User: How does this starting nanobody sit on its target, an LprI-like lysozyme inhibitor N-terminal domain protein from an unclassified Caulobacter?

Target: MEQVQCFAGSRVAEDARLNRVYKALMARLKPAQRLALRDEQRAWIKDRDAACLPYYDETQYGQQGKVDGEECIIDRTILRANALARIGRR

Nanobody: QVKLEESGGGLVQAGGSLRLSCAASERTFIIYNVAWFRQAPGAEREFVAVISSSGSTTYYADSVKGRFTISRDNAKVTVYLQMNNLKREDTAVYFCAVGQVLGPEYFGSAADYWGQGTQVTVSS

In silico complex, binder last:
Amino acid sequence: MEQVQCFAGSRVAEDARLNRVYKALMARLKPAQRLALRDEQRAWIKDRDAACLPYYDETQYGQQGKVDGEECIIDRTILRANALARIGRR
Amino acid sequence: QVKLEESGGGLVQAGGSLRLSCAASERTFIIYNVAWFRQAPGAEREFVAVISSSGSTTYYADSVKGRFTISRDNAKVTVYLQMNNLKREDTAVYFCAVGQVLGPEYFGSAADYWGQGTQVTVSS
């Protein structure tokens, strides 16, 4: 419970950072590159959810699964934002 | 840090098959998308295939579609490239790389770690 609430603040902060980096990169790209990045972001979200959302199945992971699920999402979000930021520095 | 090790390269006759492996000792490998690139002598490195971290999404270069299959086994911390119906133009050093982008346009420049490469030679 307490760890899940702690992660919720980090989840919000890292989601916001990813969104800022993504929007900044989109603004610098040409139309074809924007479409490619949009499609890639949708694929990334699908992959994140495929990897992380199973932890929230209480019948398989119980209430502790929420902690693992939040950590899964946060870690992937941090890495994604870092990767997009590297593209943007070009 | 993730150390990548490619294996499975070698000499094969045209029309033959080969399976490359990309393995890591660190379990953090399983949160990365993994791509194969190749580089022929005198050429620029080119994208071959990519698989998302969960395995849910794959992309292939047009030149290998229908002949190559990328797959992963996260329990074994390994990604595979099955190469069928090999052609002389497939001769190259094959590299695996890990990153958090998936599209071929950006993967090479945004990759976090690269392997050392494994030679594939296709003879007539």

Advisor: The prediction gives it no reliable placement. All structures and binding effects here are computed, and no binder has been made or tested. Numbering runs sequentially along each chain, and every replacement is in the nanobody.

User: What does Tyr106Phe do in CDR3?

Advisor: Predicted affinity increases, and this variant becomes the parent sequence. The nanobody now has a defined pose, with Phe106 against target Leu29, Ala36, Leu37 and Ile87. That hydrophobic patch probably suits a ring without tyrosine's polar hydroxyl.

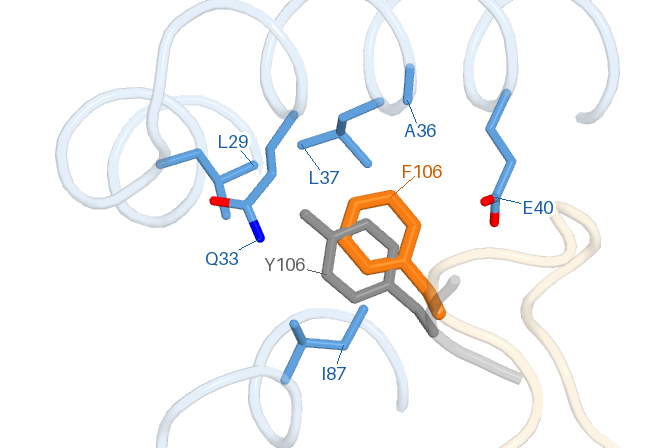
Tyr106Phe near target Leu29, Ala36, Leu37 and Ile87, with the old side chain gray, the new orange and target residues blue. In every panel, a dashed line is a polar contact in that particular model; a bond that most other predictions lack is treated as absent in the text.

User: And Ser56Tyr with Phe106Gln?

Advisor: This variant is predicted to bind much worse, and its placement is uncertain. It gives up both the hydrophobic ring and CDR2 Ser56, which hydrogen-bonds to target Asp47 in the parent. Either could matter.

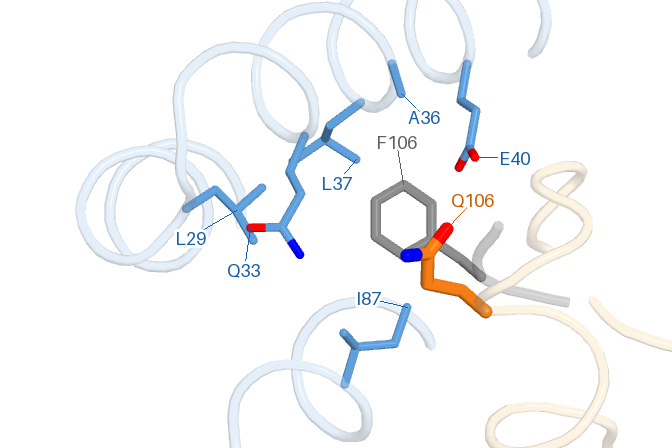
Phe106Gln near target Leu29, Ala36, Leu37 and Ile87.

User: What about Tyr59His, Phe106Leu and Ser109Val?

Advisor: Predicted affinity decreases, with no dependable pose. In the parent, Tyr59 and Ser109 only graze target Ala43 and Arg90, respectively. Suspicion therefore falls on the smaller leucine covering Phe106's patch less well, though that replacement is not isolated.

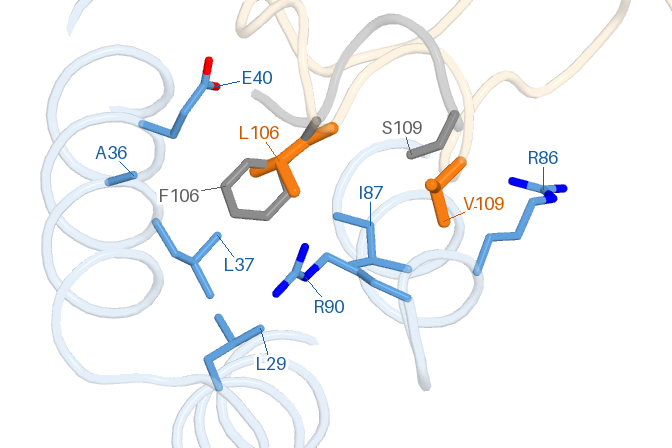
Phe106Leu and Ser109Val with target Leu29, Leu37, Ile87 and Arg90.

User: How do Ile31Thr and Ser53Ala fare?

Advisor: They give a poorer predicted binder without a settled pose. The parent's Ile31, in CDR1, rests on target Leu79, while Ser53 hydrogen-bonds to target Asp47 and Arg76. Threonine offers less hydrophobic surface, and alanine lacks the hydroxyl.

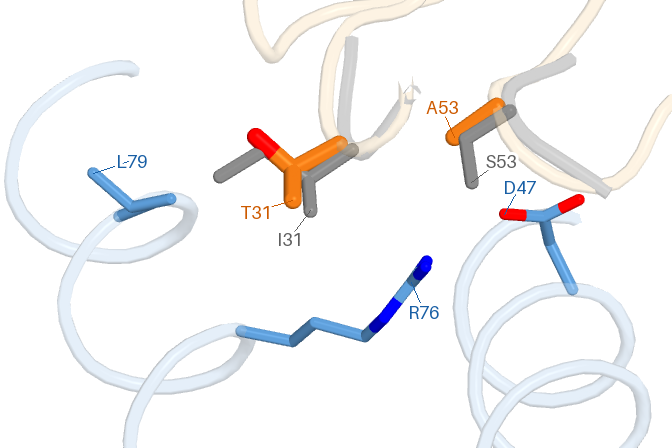
Ser53Ala and Ile31Thr with target Asp47, Arg76 and Leu79.

User: And Leu102Phe with Phe106His?

Advisor: The pair is predicted to bind worse, and the placement becomes unreliable. The parent's Leu102 lies against target Glu40 and hydrogen-bonds to it through the backbone, which phenylalanine could also do. Polar histidine in the hydrophobic patch is the likelier problem.

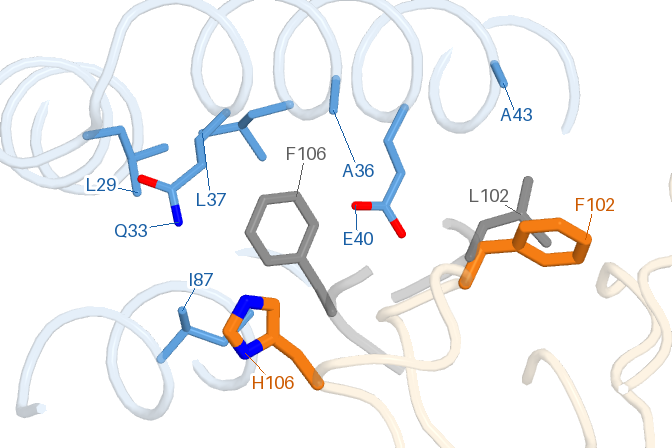
Phe106His and Leu102Phe with target Leu29, Leu37, Glu40 and Ile87.

User: What does Gln100Asp do alone?

Advisor: Predicted affinity decreases, and no clear pose emerges. Gln100 in CDR3 leans on target Leu79 and makes a backbone hydrogen bond to target Arg80. A shorter, charged side chain probably suits the leucine poorly, despite the nearby arginine.

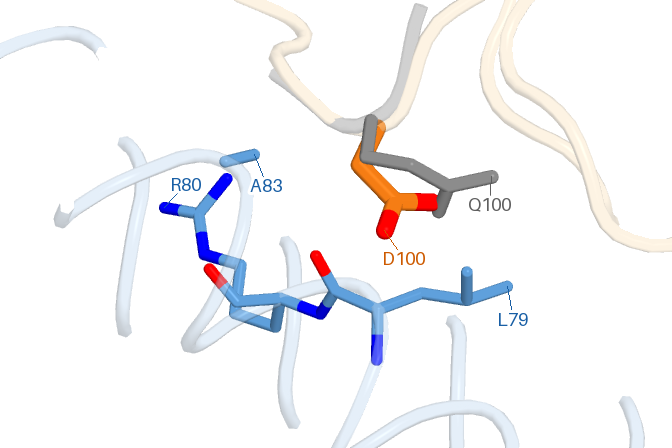
Gln100Asp near target Leu79, Arg80 and Ala83.

User: What happens with Gly103Leu and Ser109Gln?

Advisor: The result is a much better predicted binder and the new parent sequence. Leu103 keeps glycine's backbone hydrogen bond to target Glu40 and adds packing against Ala36 and Glu40. Where serine only brushed target Arg90, Gln109 lies on Ile87 and hydrogen-bonds to the Gly88 backbone.

Nanobody Ala110 also settles onto target Ala83 and Ile87, although Ile31 leaves target Leu79 and Ser52 leaves target Asp47. Broader CDR3 contact plausibly outweighs those losses, but the credit cannot be divided.

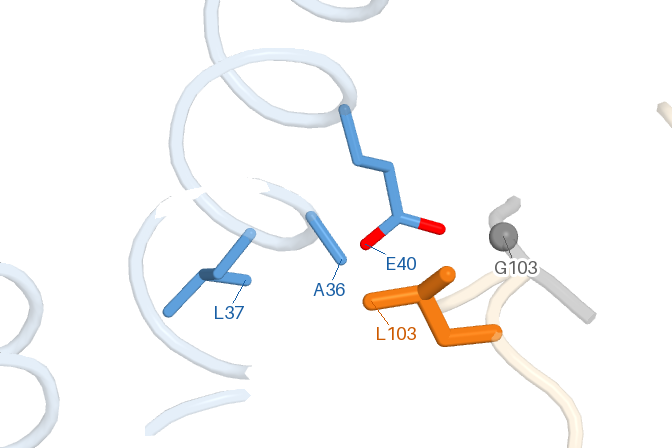
Gly103Leu near target Ala36, Leu37 and Glu40.

User: Next, Val101Ile, Leu103Arg and Asp112Asn?

Advisor: Together they are predicted to bind worse. Ile101 packs more firmly than valine against target Ala83, Leu84 and Ile87, and Arg103 keeps leucine's contacts. However, neutral Asn112 cannot retain aspartate's salt bridge to target Arg86, and Ala110 slips off target Ile87. These losses may explain the decline.

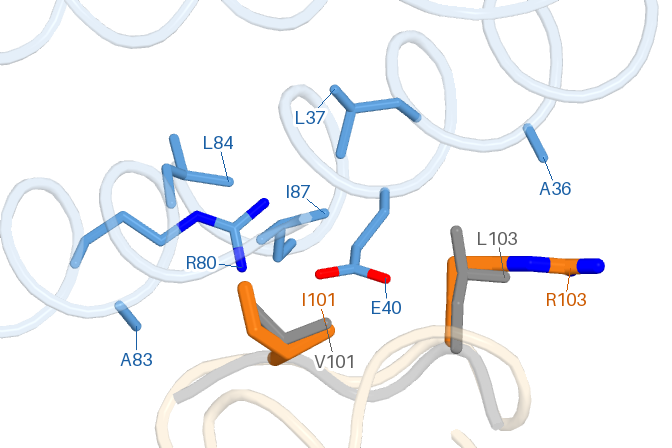
Val101Ile and Leu103Arg with target Ala36, Glu40, Ala83, Leu84 and Ile87.

User: How about Ala110Gly with Ala111Ile?

Advisor: Predicted affinity decreases sharply. Ala110 sits against target Ala83 and Ile87 with a backbone hydrogen bond to Arg86, whereas glycine merely skims Arg86. Ile111 loses alanine's faint touch on that arginine. Removing the methyl at 110 may both cost packing and loosen the loop.

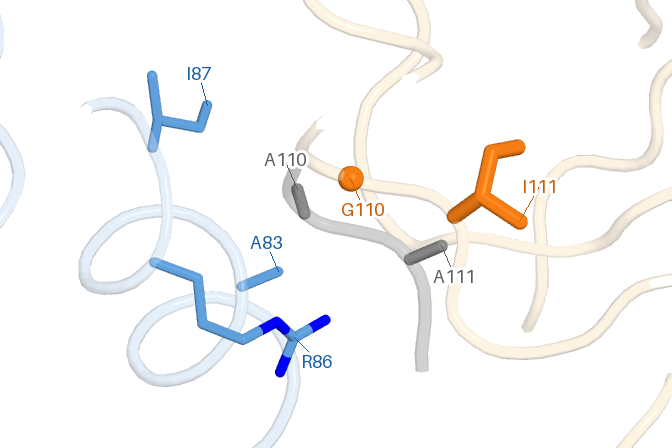
Ala110Gly and Ala111Ile near target Ala83, Arg86 and Ile87.

User: And Ile31Tyr with Glu105Phe?

Advisor: This is a far poorer predicted binder. Tyr31 keeps isoleucine's contact with target Arg76 and adds Leu79, while position 105 only grazes target Gln33 either way. Gln109 loses its packing on target Ile87, but with gains elsewhere, the contacts do not explain so large a drop.

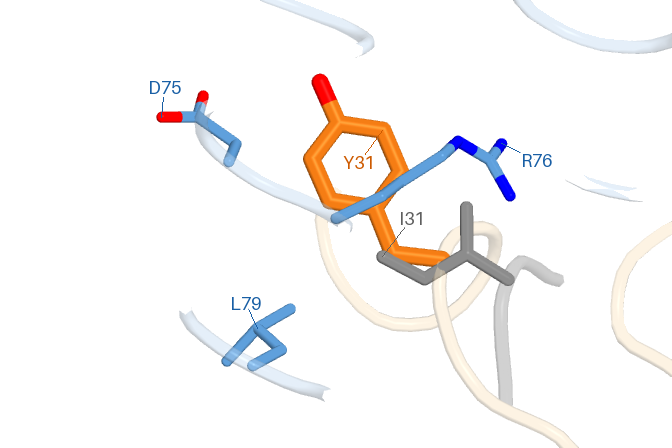
Ile31Tyr near target Asp75, Arg76 and Leu79.

User: What about Gln109Glu and Ala110Ser?

Advisor: Predicted affinity is essentially unchanged, so the parent sequence stays. Glu109 retains the contacts with target Ile87 and Gly88, and Ser110 those with target Ala83, Arg86 and Ile87. Both resemble the residues they replace in size, which may matter more here than polarity.

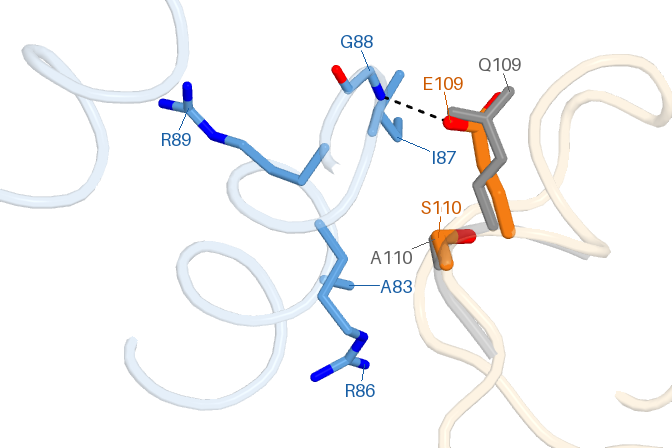
Ala110Ser and Gln109Glu near target Ala83, Arg86, Ile87 and Gly88.

User: What does Val101Arg do?

Advisor: It is predicted to bind far worse. Valine lightly touches target Glu40, Arg80, Ala83, Leu84 and Ile87. Arginine packs more closely and forms a salt bridge with Glu40, but brings positive charge near Arg80. Meanwhile, Phe106 loses target Leu29 and Ile87, and Gln109 loses Ile87. Repulsion and crowding probably outweigh the new bridge.

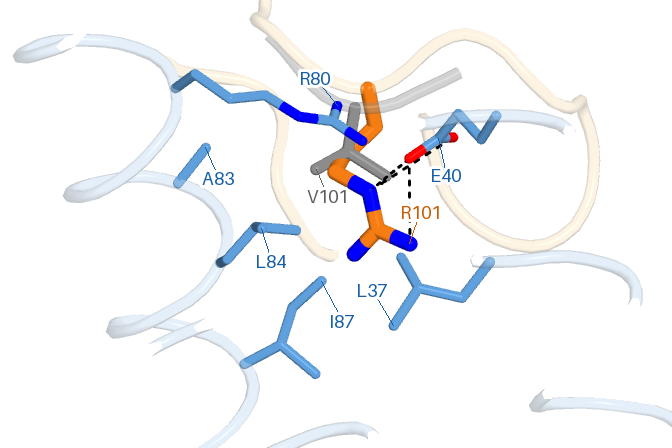
Val101Arg among target Glu40, Arg80, Leu84 and Ile87.

User: And Ile31Arg, Leu102Ile and Gln109Lys?

Advisor: Predicted affinity decreases substantially. Arg31 still contacts target Arg76, but now pairs like charges. Ile102 keeps leucine's contacts with target Glu40, although neighboring Leu103 loses its backbone bond there. Lys109 stays on target Ile87, switching its hydrogen bond from the Gly88 backbone to that of Arg89. Added positive charge near the target's arginines may contribute.

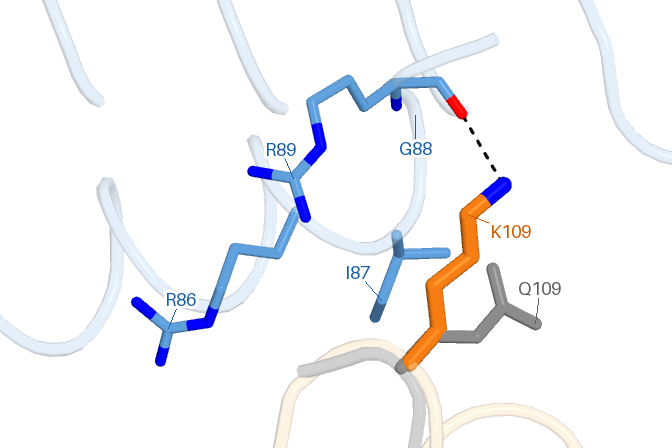
Gln109Lys near target Arg86, Ile87, Gly88 and Arg89.

User: How do Leu103Phe and Gln109Ile compare?

Advisor: They make a much poorer predicted binder. Phe103 keeps leucine's contacts and adds target Leu37, but Ile109 trades target Ile87 and Gly88 for packing on Arg90. Isoleucine's side chain cannot hydrogen-bond, which may release this end of CDR3.

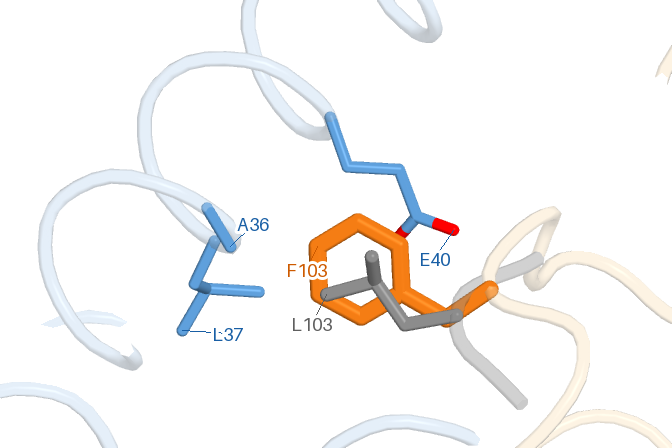
Leu103Phe near target Ala36, Leu37 and Glu40.

User: What about Val101Asn with Ala110Leu?

Advisor: The variant is predicted to bind considerably worse. Asn101 makes the same light contacts as valine. Leu110 rests on target Arg86 and Ile87, losing Ala83 and the backbone bond to Arg86. Gln109 also loses both its contacts, and Phe106 leaves target Leu29, suggesting that leucine's bulk shifts the loop.

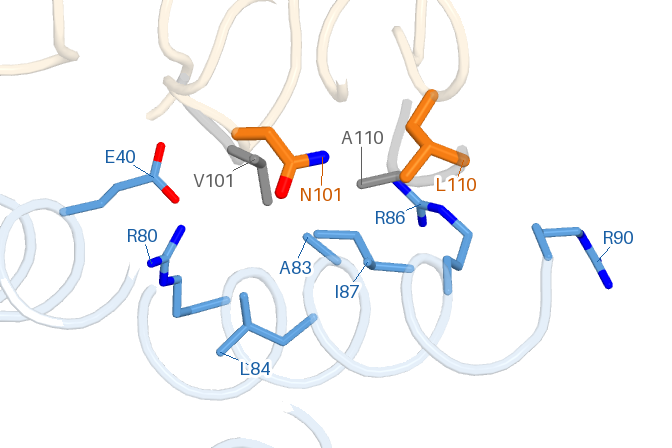
Ala110Leu and Val101Asn near target Ala83, Leu84, Arg86 and Ile87.

User: And Ile31Tyr, Leu103Ile and Gln109Trp?

Advisor: Predicted affinity decreases. Tyr31 adds target Leu79 and Ile103 adds target Leu37, each keeping the earlier contacts. Trp109, like isoleucine before it, moves from target Ile87 and Gly88 to Arg90. Extra packing apparently does not compensate.

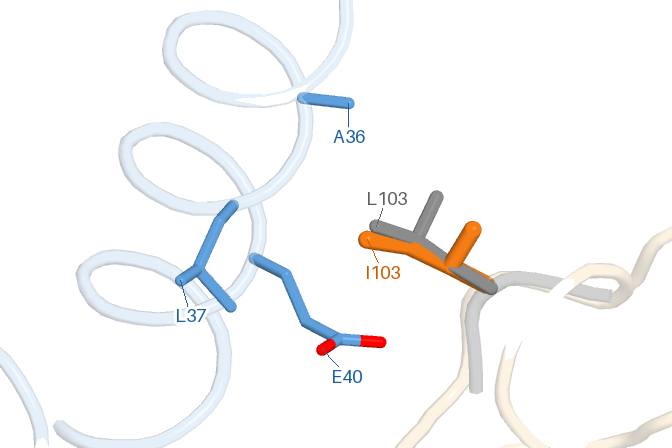
Leu103Ile near target Ala36, Leu37 and Glu40.

User: What happens with Ser52Arg, Ser56Gly and Leu102Trp?

Advisor: This variant is predicted to bind better and becomes the parent sequence. Ser52 has no stable target contact, but the longer, positive Arg52 reaches from CDR2 to form a salt bridge with target Asp47. Trp102 preserves leucine's interactions with target Glu40 and spreads its broad ring onto Ala43 and Trp44. Position 56 makes no lasting contact either way. The bridge and ring are plausible contributors, though neither is isolated.

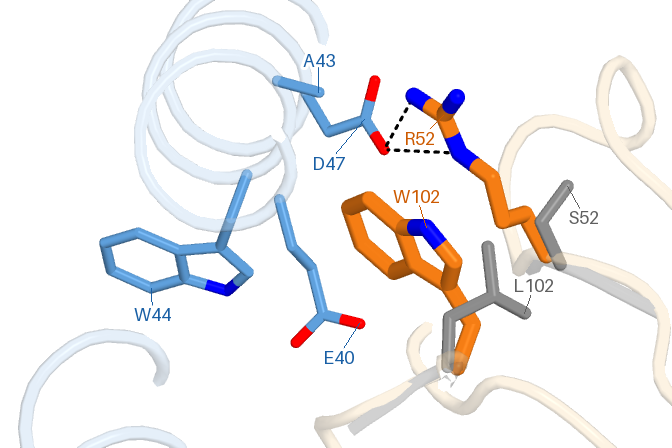
Leu102Trp and Ser52Arg with target Glu40, Ala43, Trp44 and Asp47.

User: And Ile31Gln, Ser54His and Phe106Gln?

Advisor: Predicted affinity decreases steeply, and the pose becomes uncertain. In the parent, Ile31 rests on target Arg76, Ser54 hardly reaches target Asp47, and Phe106 covers target Leu29 and Ile87. Every replacement of Phe106 accompanies a lost pose, which points to that ring, although other residues always change too.

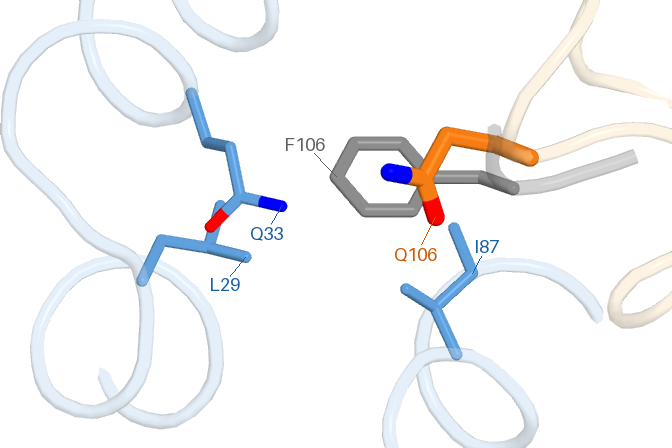
Phe106Gln near target Leu29, Gln33 and Ile87.

User: Which design comes out best overall?

Advisor: The one carrying Ser52Arg, Ser56Gly, Leu102Trp, Gly103Leu, Tyr106Phe and Ser109Gln. It is a far better predicted binder than the start, with a confidently modelled interface.

Final sequence: QVKLEESGGGLVQAGGSLRLSCAASERTFIIYNVAWFRQAPGAEREFVAVIRSSGGTTYYADSVKGRFTISRDNAKVTVYLQMNNLKREDTAVYFCAVGQVWLPEFFGQAADYWGQGTQVTVSS

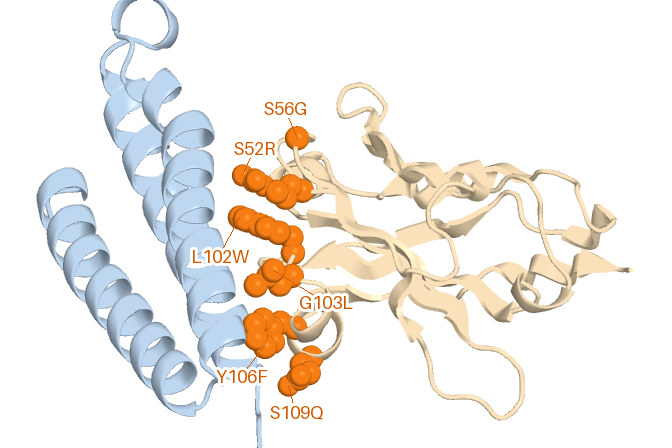
The final complex, with the target pale blue, the binder pale orange and side chains that differ from the start as orange spheres.

User: What does this target want from a binder?

Advisor: The predictions favor a CDR3 spread across the target's helices and adjoining loop. They favor hydrophobic Phe106 on target Leu29 and Ile87, a broad Trp102 on target Ala43 and Trp44, and Leu103 on target Ala36, with the backbones of 102 and 103 bonding to target Glu40.

Nearby, they favor Gln100 against target Leu79, glutamine or glutamate at 109 to reach target Ile87 and Gly88, and a small alanine or serine at 110. Ile31 rests on target Arg76, while opposite charges pair Arg52 with target Asp47 and Asp112 with target Arg86.

Single replacements argue against tyrosine at 106, aspartate at 100 and arginine at 101. Combined variants more tentatively discourage polar residues at 106, positive charge at 31, hydrophobic residues at 109, glycine or bulk at 110, and neutralizing Asp112. New contacts seem to offer little when they displace those CDR3 already makes.